# Substitutions in a minibinder against a nucleotidyltransferase domain

The starting design was a helical minibinder of 81 residues, set against a polymerase beta nucleotidyltransferase domain-containing protein from the bacterial candidate phyla. All structures and outcomes here were predicted by computation, and none was measured.

Target sequence: MSKADVKKIVKKYAKNLHKSDFPFSAIYLFGSHVTGKARKWSDIDVAVISNKLKGNKEKNILRLWQLRRDIDTRIEPLGFTVREFQNDEDPMVYEIRKTGIRIM

Starting design: MSKEEKFFEALEEAFKSLTEEELEEIYKVAFNSIDEAKELLVKYGVDEKKIEEGLEEIGNESYFVEKIAGRLIDRQAELNQ

The two are predicted to dock like this:
């Protein structure tokens, strides 16, 4: 699956979040599909930056996983508040900022 | 298969034999205590070594728990179709 195909899937996911009243500040694609190491069944790693995650984080993380089911079950969302995503001492945040592609 | 993939394969296989009540039990602890979640997974037949190796490869307890929760959601949706 091409990087362009993956970006299209992530854009559909972002539109579904918007349609489902899940606000976000940014959406990033990261991981193997960005680095060129993806296999055909590799997960699609998606960072969702949203302050909705300040309230009831468990429920909202589970909502992110629910909302990918009708799009592509290879999507693996990772949720961050805006403040969490500013913490470049988190290795995952550093990776996403350094190598990720902003989709939204 | 990577260690993460081996763990999730074992997790998904174990989930096939669990009731909705057992899945809900895992769900209730998943975000509160990684140690309790691990204990329940072992109780329900997931190899402890695979759990530890999967967690080590992911490298972050919060992300590990979130991925387990995603698989729980998928299995619960299958049961309710």
């Amino acid at each position: 699956m091409s990087k362009a195909d993956v970006k299209k899937i992530v854009k559909k996911y972002a539109k579904n979040l918007h349609k489902s009243d899940f606000p976000f500040s940014a959406i990033y694609l990261f991981g193997s599909h960005v680095t060129g190491k993806a296999r055909k069944w590799s997960d699609i790693d998606v960072a969702v930056i949203s302050n909705k995650l300040k309230g009831n984080k468990e429920k909202n993380i589970l909502r992110l996983w629910q909302l990918r089911r009708d799009i592509d079950t290879r999507i693996e969302p990772l949720g961050f508040t805006v403040r969490e995503f500013q913490n470049d001492e988190d290795p995952m945040v550093y990776e996403i900022r350094k190598t990720g592609i902003r989709i939204m | 298969m990577s260690k993460e993939e081996k763990f999730f394969e074992a997790l998904e296989e174990a989930f096939k034999s669990l009731t909705e009540e057992e899945l809900e039990e895992i769900y209730k602890v998943a975000f509160n205590s990684i140690d309790e979640a691990k204990e329940l997974l072992v109780k329900y037949g997931v190899d402890e070594k695979k759990i530890e190796e999967g967690l080590e490869e992911i490298g972050n307890e919060s992300y590990f728990v979130e991925k387990i929760a995603g698989r729980l959601i998928d299995r619960q949706a299958e049961l309710n179709q």

The binder met the target mainly through its second and fifth helices. From helix 2, Y27 and F31 covered a helical target patch comprising E58, I61 and L62. Along helix 5, Y63 lay against target L78, E66 against target I61, and I73 against target L62, W65 and Q66. Binder K67 and R71 formed salt bridges with target E76, as did binder D74 with target R68 and R69. Each step was compared with the reference, the best design up to that point.

## 1. K67I, G70W and A77Q

Together, K67I, G70W and A77Q brought a large predicted loss and left no reliable pose. Isoleucine could not keep the salt bridge to target E76, and tryptophan may have crowded target W65 and R68, but the individual effects were not separated.

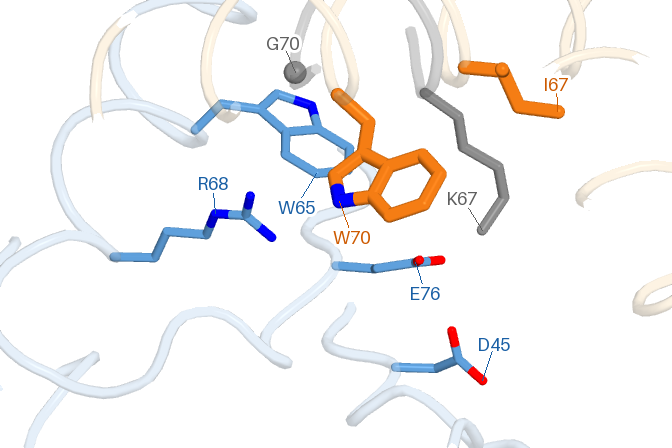
K67I and G70W near target D45, W65, R68 and E76, with old side chains gray, new ones orange and target residues blue. Each close-up shows one of several predicted models, with close polar atoms joined by dashes; only those that persist from model to model count as bonds in the text.

## 2. E5M, D74W and A77D

E5M, D74W and A77D left predicted binding about level, and the start remained the reference. The pose shifted, and binder position 74 lost its salt bridges to target R68 and R69. Binder D77 paired with R69, perhaps compensating, while M5 made no lasting contact.

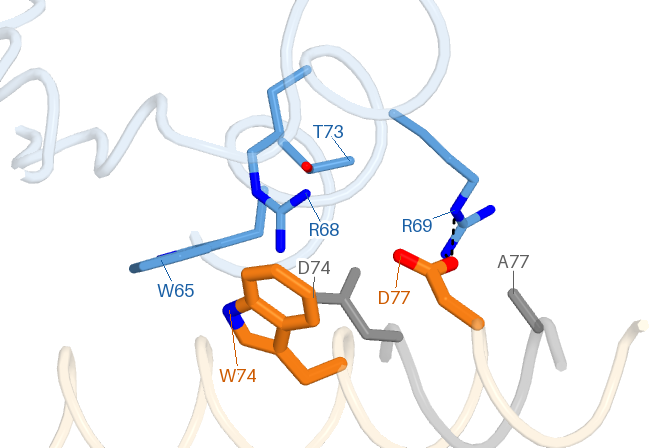
D74W and A77D with target W65, R68, R69 and T73.

## 3. Y63R

Y63R gave a large predicted gain and became the reference. Arginine retained the tyrosine's packing against target L78, reached target M92, and formed salt bridges with target D45 and E76. Its long, positively charged side chain appeared well suited to these strands, where acidic and hydrophobic residues lie together.

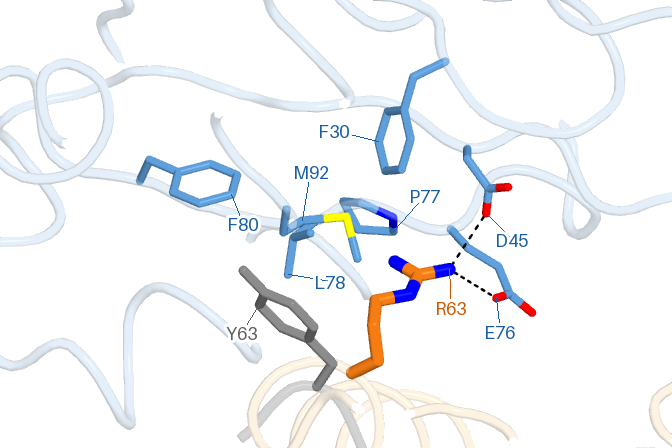
Y63R among target D45, E76, L78 and M92.

## 4. Y27L

Y27L made little predicted difference and was not retained. Leucine still touched target L62 but gave up the tyrosine's packing and backbone hydrogen bond with target E58, suggesting that these were dispensable.

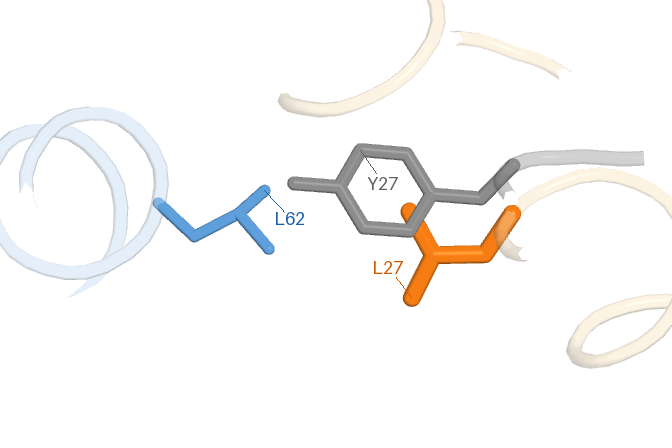
Y27L beside target L62, with the old binder laid onto the new pose.

## 5. I73W

With I73W, the design was expected to be a much weaker binder. Isoleucine had nestled among target L62, W65, Q66 and R69, whereas the variant could not be placed reliably. The indole ring was probably too large for that space.

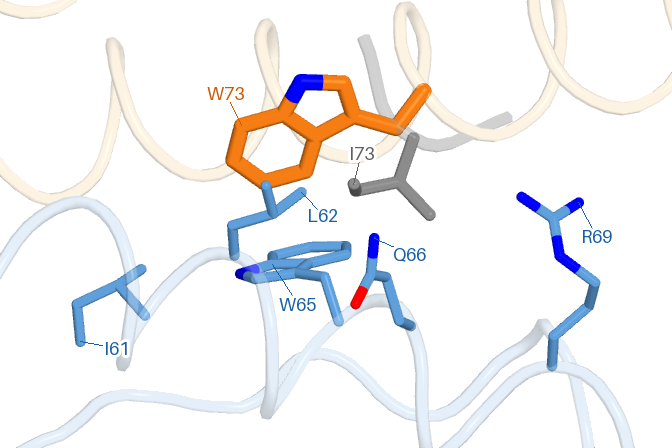
I73W with target L62, W65, Q66 and R69.

## 6. I73A

I73A produced a predicted loss. Alanine stayed against target W65 and Q66 but no longer reached L62 or R69, and new contacts elsewhere apparently did not repay the missing packing.

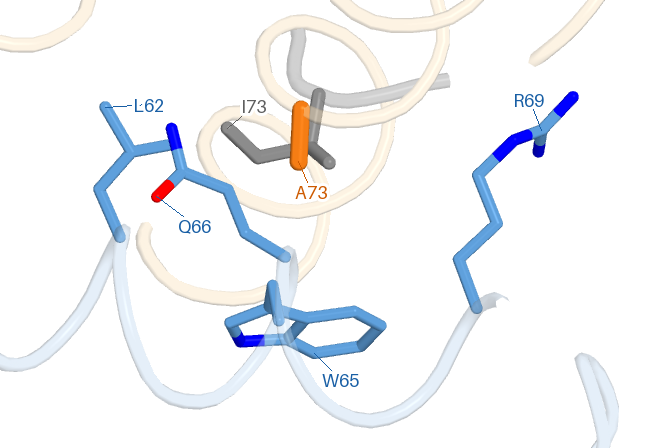
I73A with target L62, W65, Q66 and R69.

## 7. E5D

E5D, in helix 1, was predicted to be roughly neutral, leaving the reference unchanged. The shorter acid lost a salt bridge to target R39, which therefore seemed to contribute little.

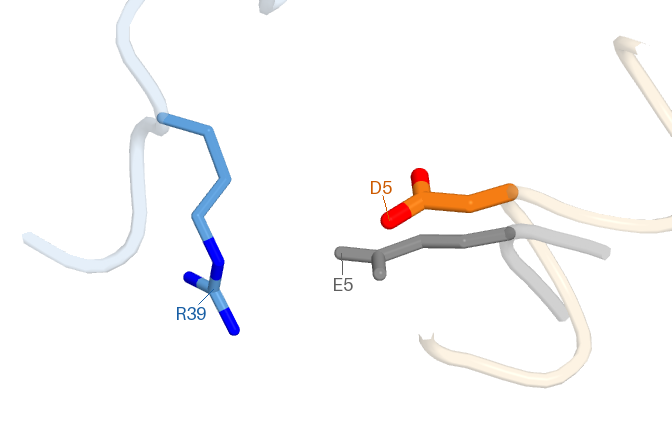
E5D near target R39.

## 8. L72I

A large predicted loss followed L72I. Leucine had rested on target L62; isoleucine made no persistent contact, and the pose shifted, with binder F31 leaving target K57 and I61. Branching nearer the backbone may have disturbed how helix 5 sat in this reference.

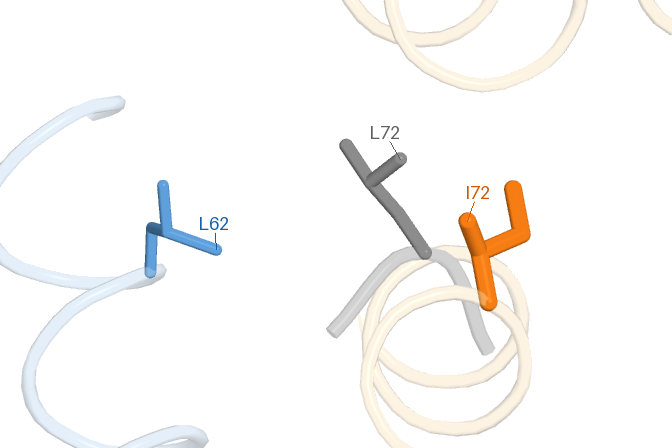
L72I beside target L62.

## 9. F31W

The F31W variant was expected to be a weaker binder. Both rings lay against target K57, E58 and I61, so the local contacts did not explain the result, although binder E66 lost its hydrogen bond to target W65.

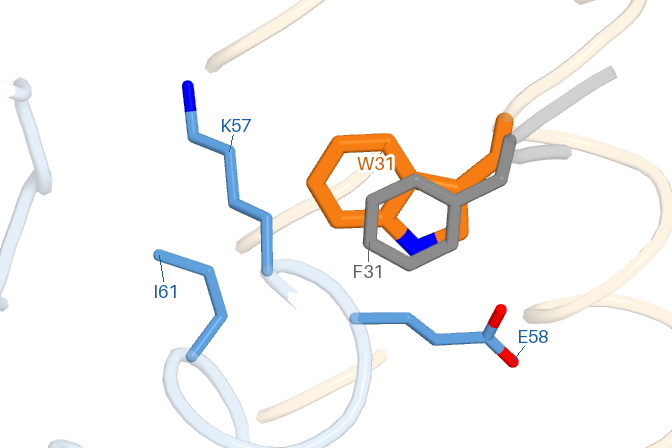
F31W with target K57, E58 and I61.

## 10. A77D

A77D alone led to a predicted loss. Aspartate added a salt bridge to the alanine's contact with target R69, but binder D74 lost its own bridge to that arginine, and binder I73 its packing there. The two acids may have competed for one partner.

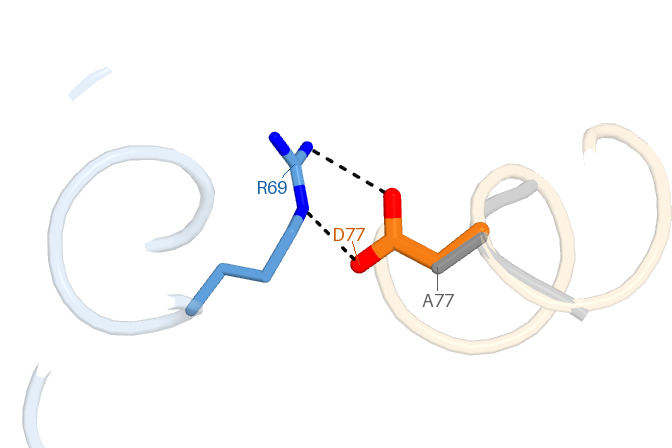
A77D beside target R69.

## 11. Y27R, N60I and I73Y

Combining Y27R, N60I and I73Y caused a large predicted loss. In a shifted pose, binder position 27 left target E58 and L62, loop position 60 left target M92, and Y73 touched only target Q66. Bulk at position 73 was a plausible cause, given step 5, but was not isolated.

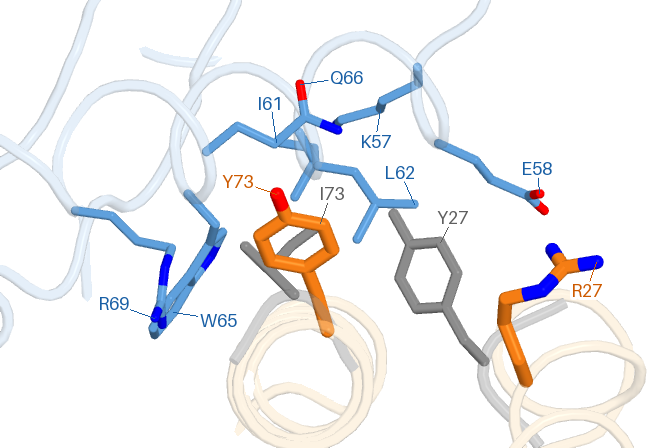
I73Y and Y27R with target E58, L62, W65, Q66 and R69.

## 12. G70L

G70L was expected to yield a far weaker binder, and no dependable pose emerged. Glycine had only grazed target W65 and R68, and its lack of a side chain probably allowed helix 5 to approach closely.

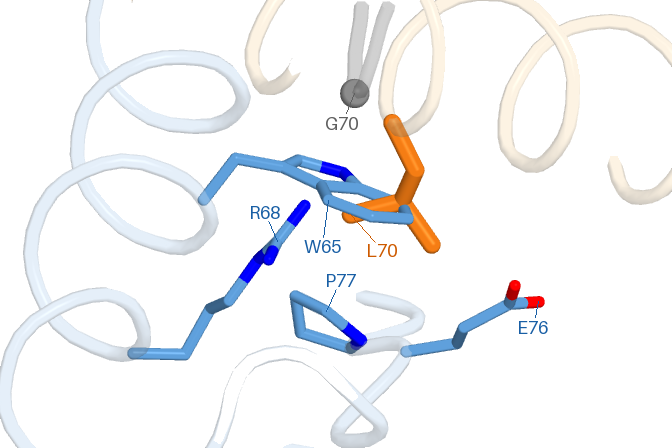
G70L near target W65, R68, E76 and P77, with the variant laid onto the earlier pose.

## 13. G70V

G70V gave a large predicted loss. Valine made fuller contact with target W65 than glycine had, but the binder shifted, parting its Y27 from target E58 and its F31 from target K57. Even this modest side chain seemed to act as a wedge.

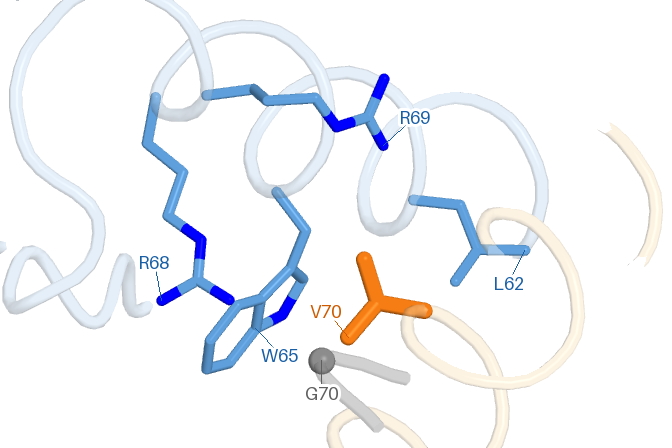
G70V with target L62, W65, R68 and R69.

## 14. D74W

On its own, D74W brought a large predicted loss and no credible pose, probably because it removed the charge paired with target R68 and R69. The substitution had been tolerated in step 2, but in a different background that included an acid at binder position 77.

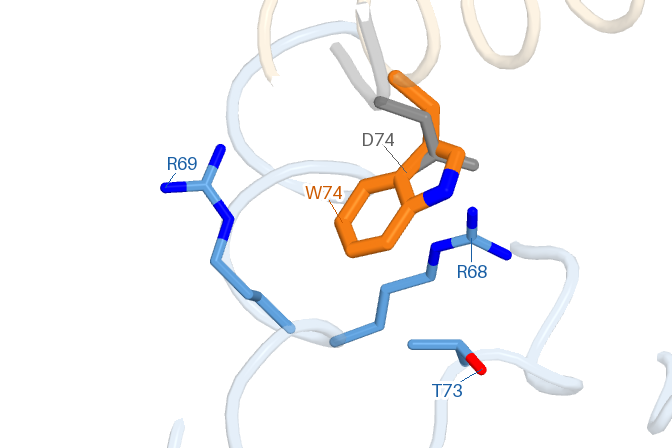
D74W near target R68, R69 and T73.

## 15. K28I, N60T and R63K

With K28I, N60T and R63K, a much weaker binder was expected, and its placement was uncertain. Lysine kept the charge at position 63 but may not have spanned target D45 and E76 as arginine had. The other substitutions, near target E58 and M92, could also have contributed.

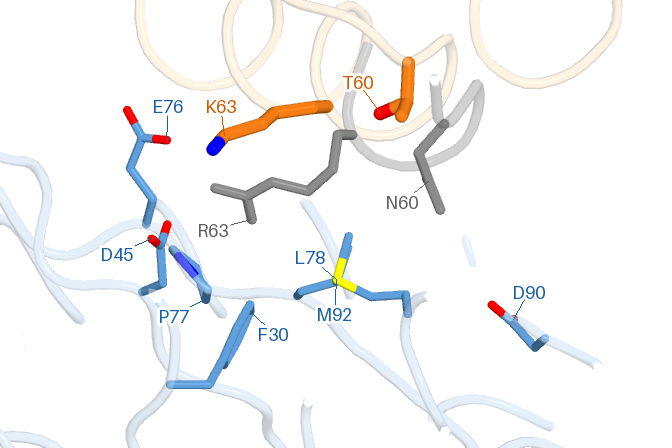
R63K and N60T with target D45, E76, L78 and M92.

## 16. E66Q, L72I and I73A

E66Q, L72I and I73A together gave a predicted gain, and all were carried into the new reference. Binder Q66 kept the packing against target I61 and L78 and added a hydrogen bond to the backbone of target G79, while its own backbone bonded to target W65. Binder I72 had no stable contact, and A73 touched only target L62. Since L72I and I73A had each been unfavorable alone, the neutral amide was a plausible source of the gain, although the three may have acted jointly.

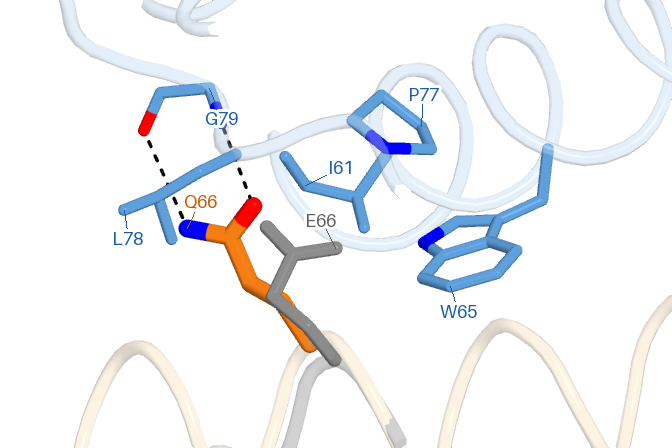
Binder E66Q with target I61, W65, L78 and G79.

## 17. Y27V

The Y27V variant was expected to be a much stronger binder and became the reference. Valine lost the hydrogen bond to the backbone of target E58 but, unlike leucine in step 4, packed against both E58 and L62. Binder F31 also regained target K57. A compact side chain may have let helix 2 settle better, though these contacts only partly explained so large a change.

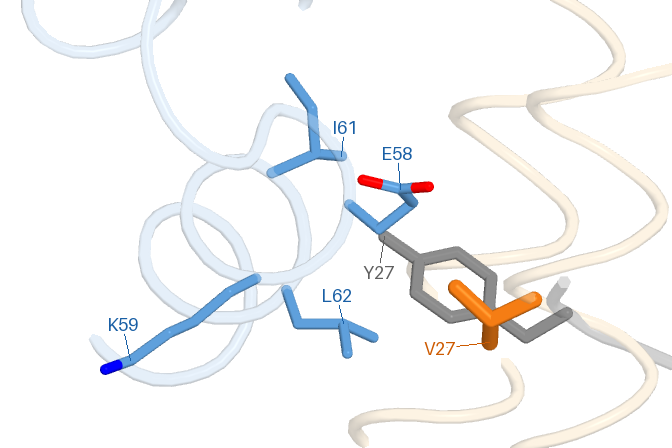
Y27V with target E58, K59, I61 and L62.

## 18. Q66R

Q66R in the binder caused a large predicted loss. Arginine formed a salt bridge with target D45 but abandoned the glutamine's contacts with target I61, W65, L78 and G79, while binder F31 lost target K57 and E58. The new ion pair was apparently a poor exchange.

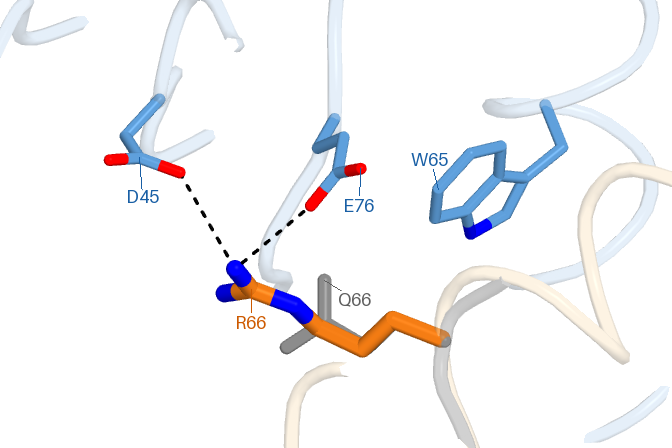
Binder Q66R near target D45, W65 and E76, with the old binder laid onto the new pose.

## 19. N60Y, Q66L and D74R

N60Y, Q66L and D74R produced a large predicted loss, without a trustworthy pose. Leucine lacked the amide for bonding to target G79, arginine brought positive charge toward target R68 and R69, and tyrosine added bulk near target M92. Any of these could have been responsible.

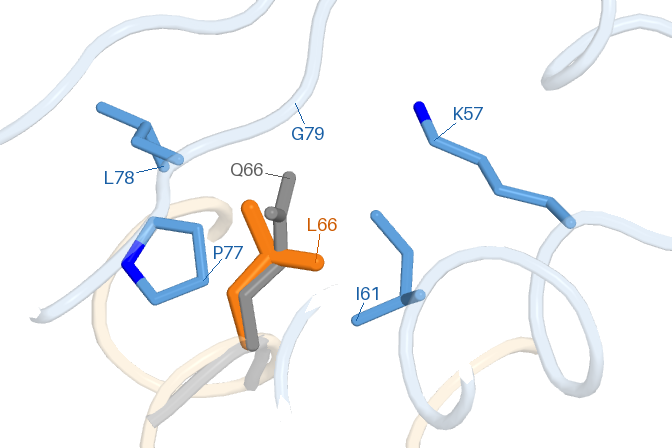
Binder Q66L near target I61, L78 and G79, with the variant laid onto the earlier pose.

## The resulting design and the target's preferences

The best design overall was that of step 17, carrying Y27V, Y63R, E66Q, L72I and I73A. Its interface was confidently predicted, and it was expected to be a far stronger binder than the start.

Final design: MSKEEKFFEALEEAFKSLTEEELEEIVKVAFNSIDEAKELLVKYGVDEKKIEEGLEEIGNESRFVQKIAGRIADRQAELNQ

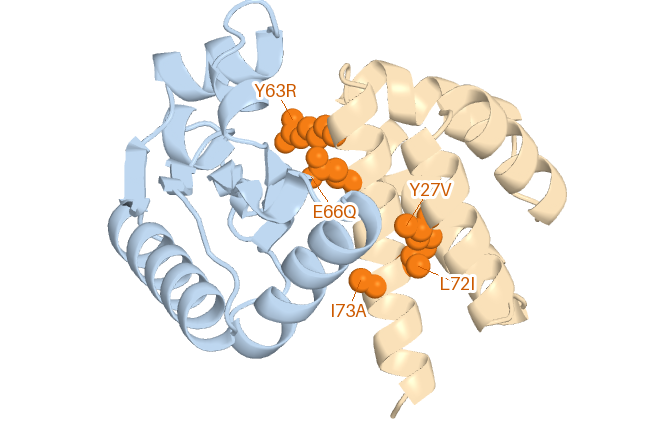
The final complex, with the target pale blue, the binder pale orange and side chains that differ from the start as orange spheres.

The predictions favored a helix 5 that matched the target's charges: R63, K67 and R71 facing target D45 and E76, and D74 facing target R68 and R69. Between these patches, they favored glutamine at binder position 66, packing on target I61 and L78 and bonding to G79, and glycine at position 70. On helix 2, a compact valine at 27 and phenylalanine at 31 best covered target K57, E58, I61 and L62.

They disfavored added bulk at binder positions 31, 70 and 73, and uncompensated removal of the acid at 74. L72I and I73A were accepted only together with E66Q. New salt bridges were favored where existing packing survived, as at position 63, but not where they displaced established contacts, as at 66 and 77.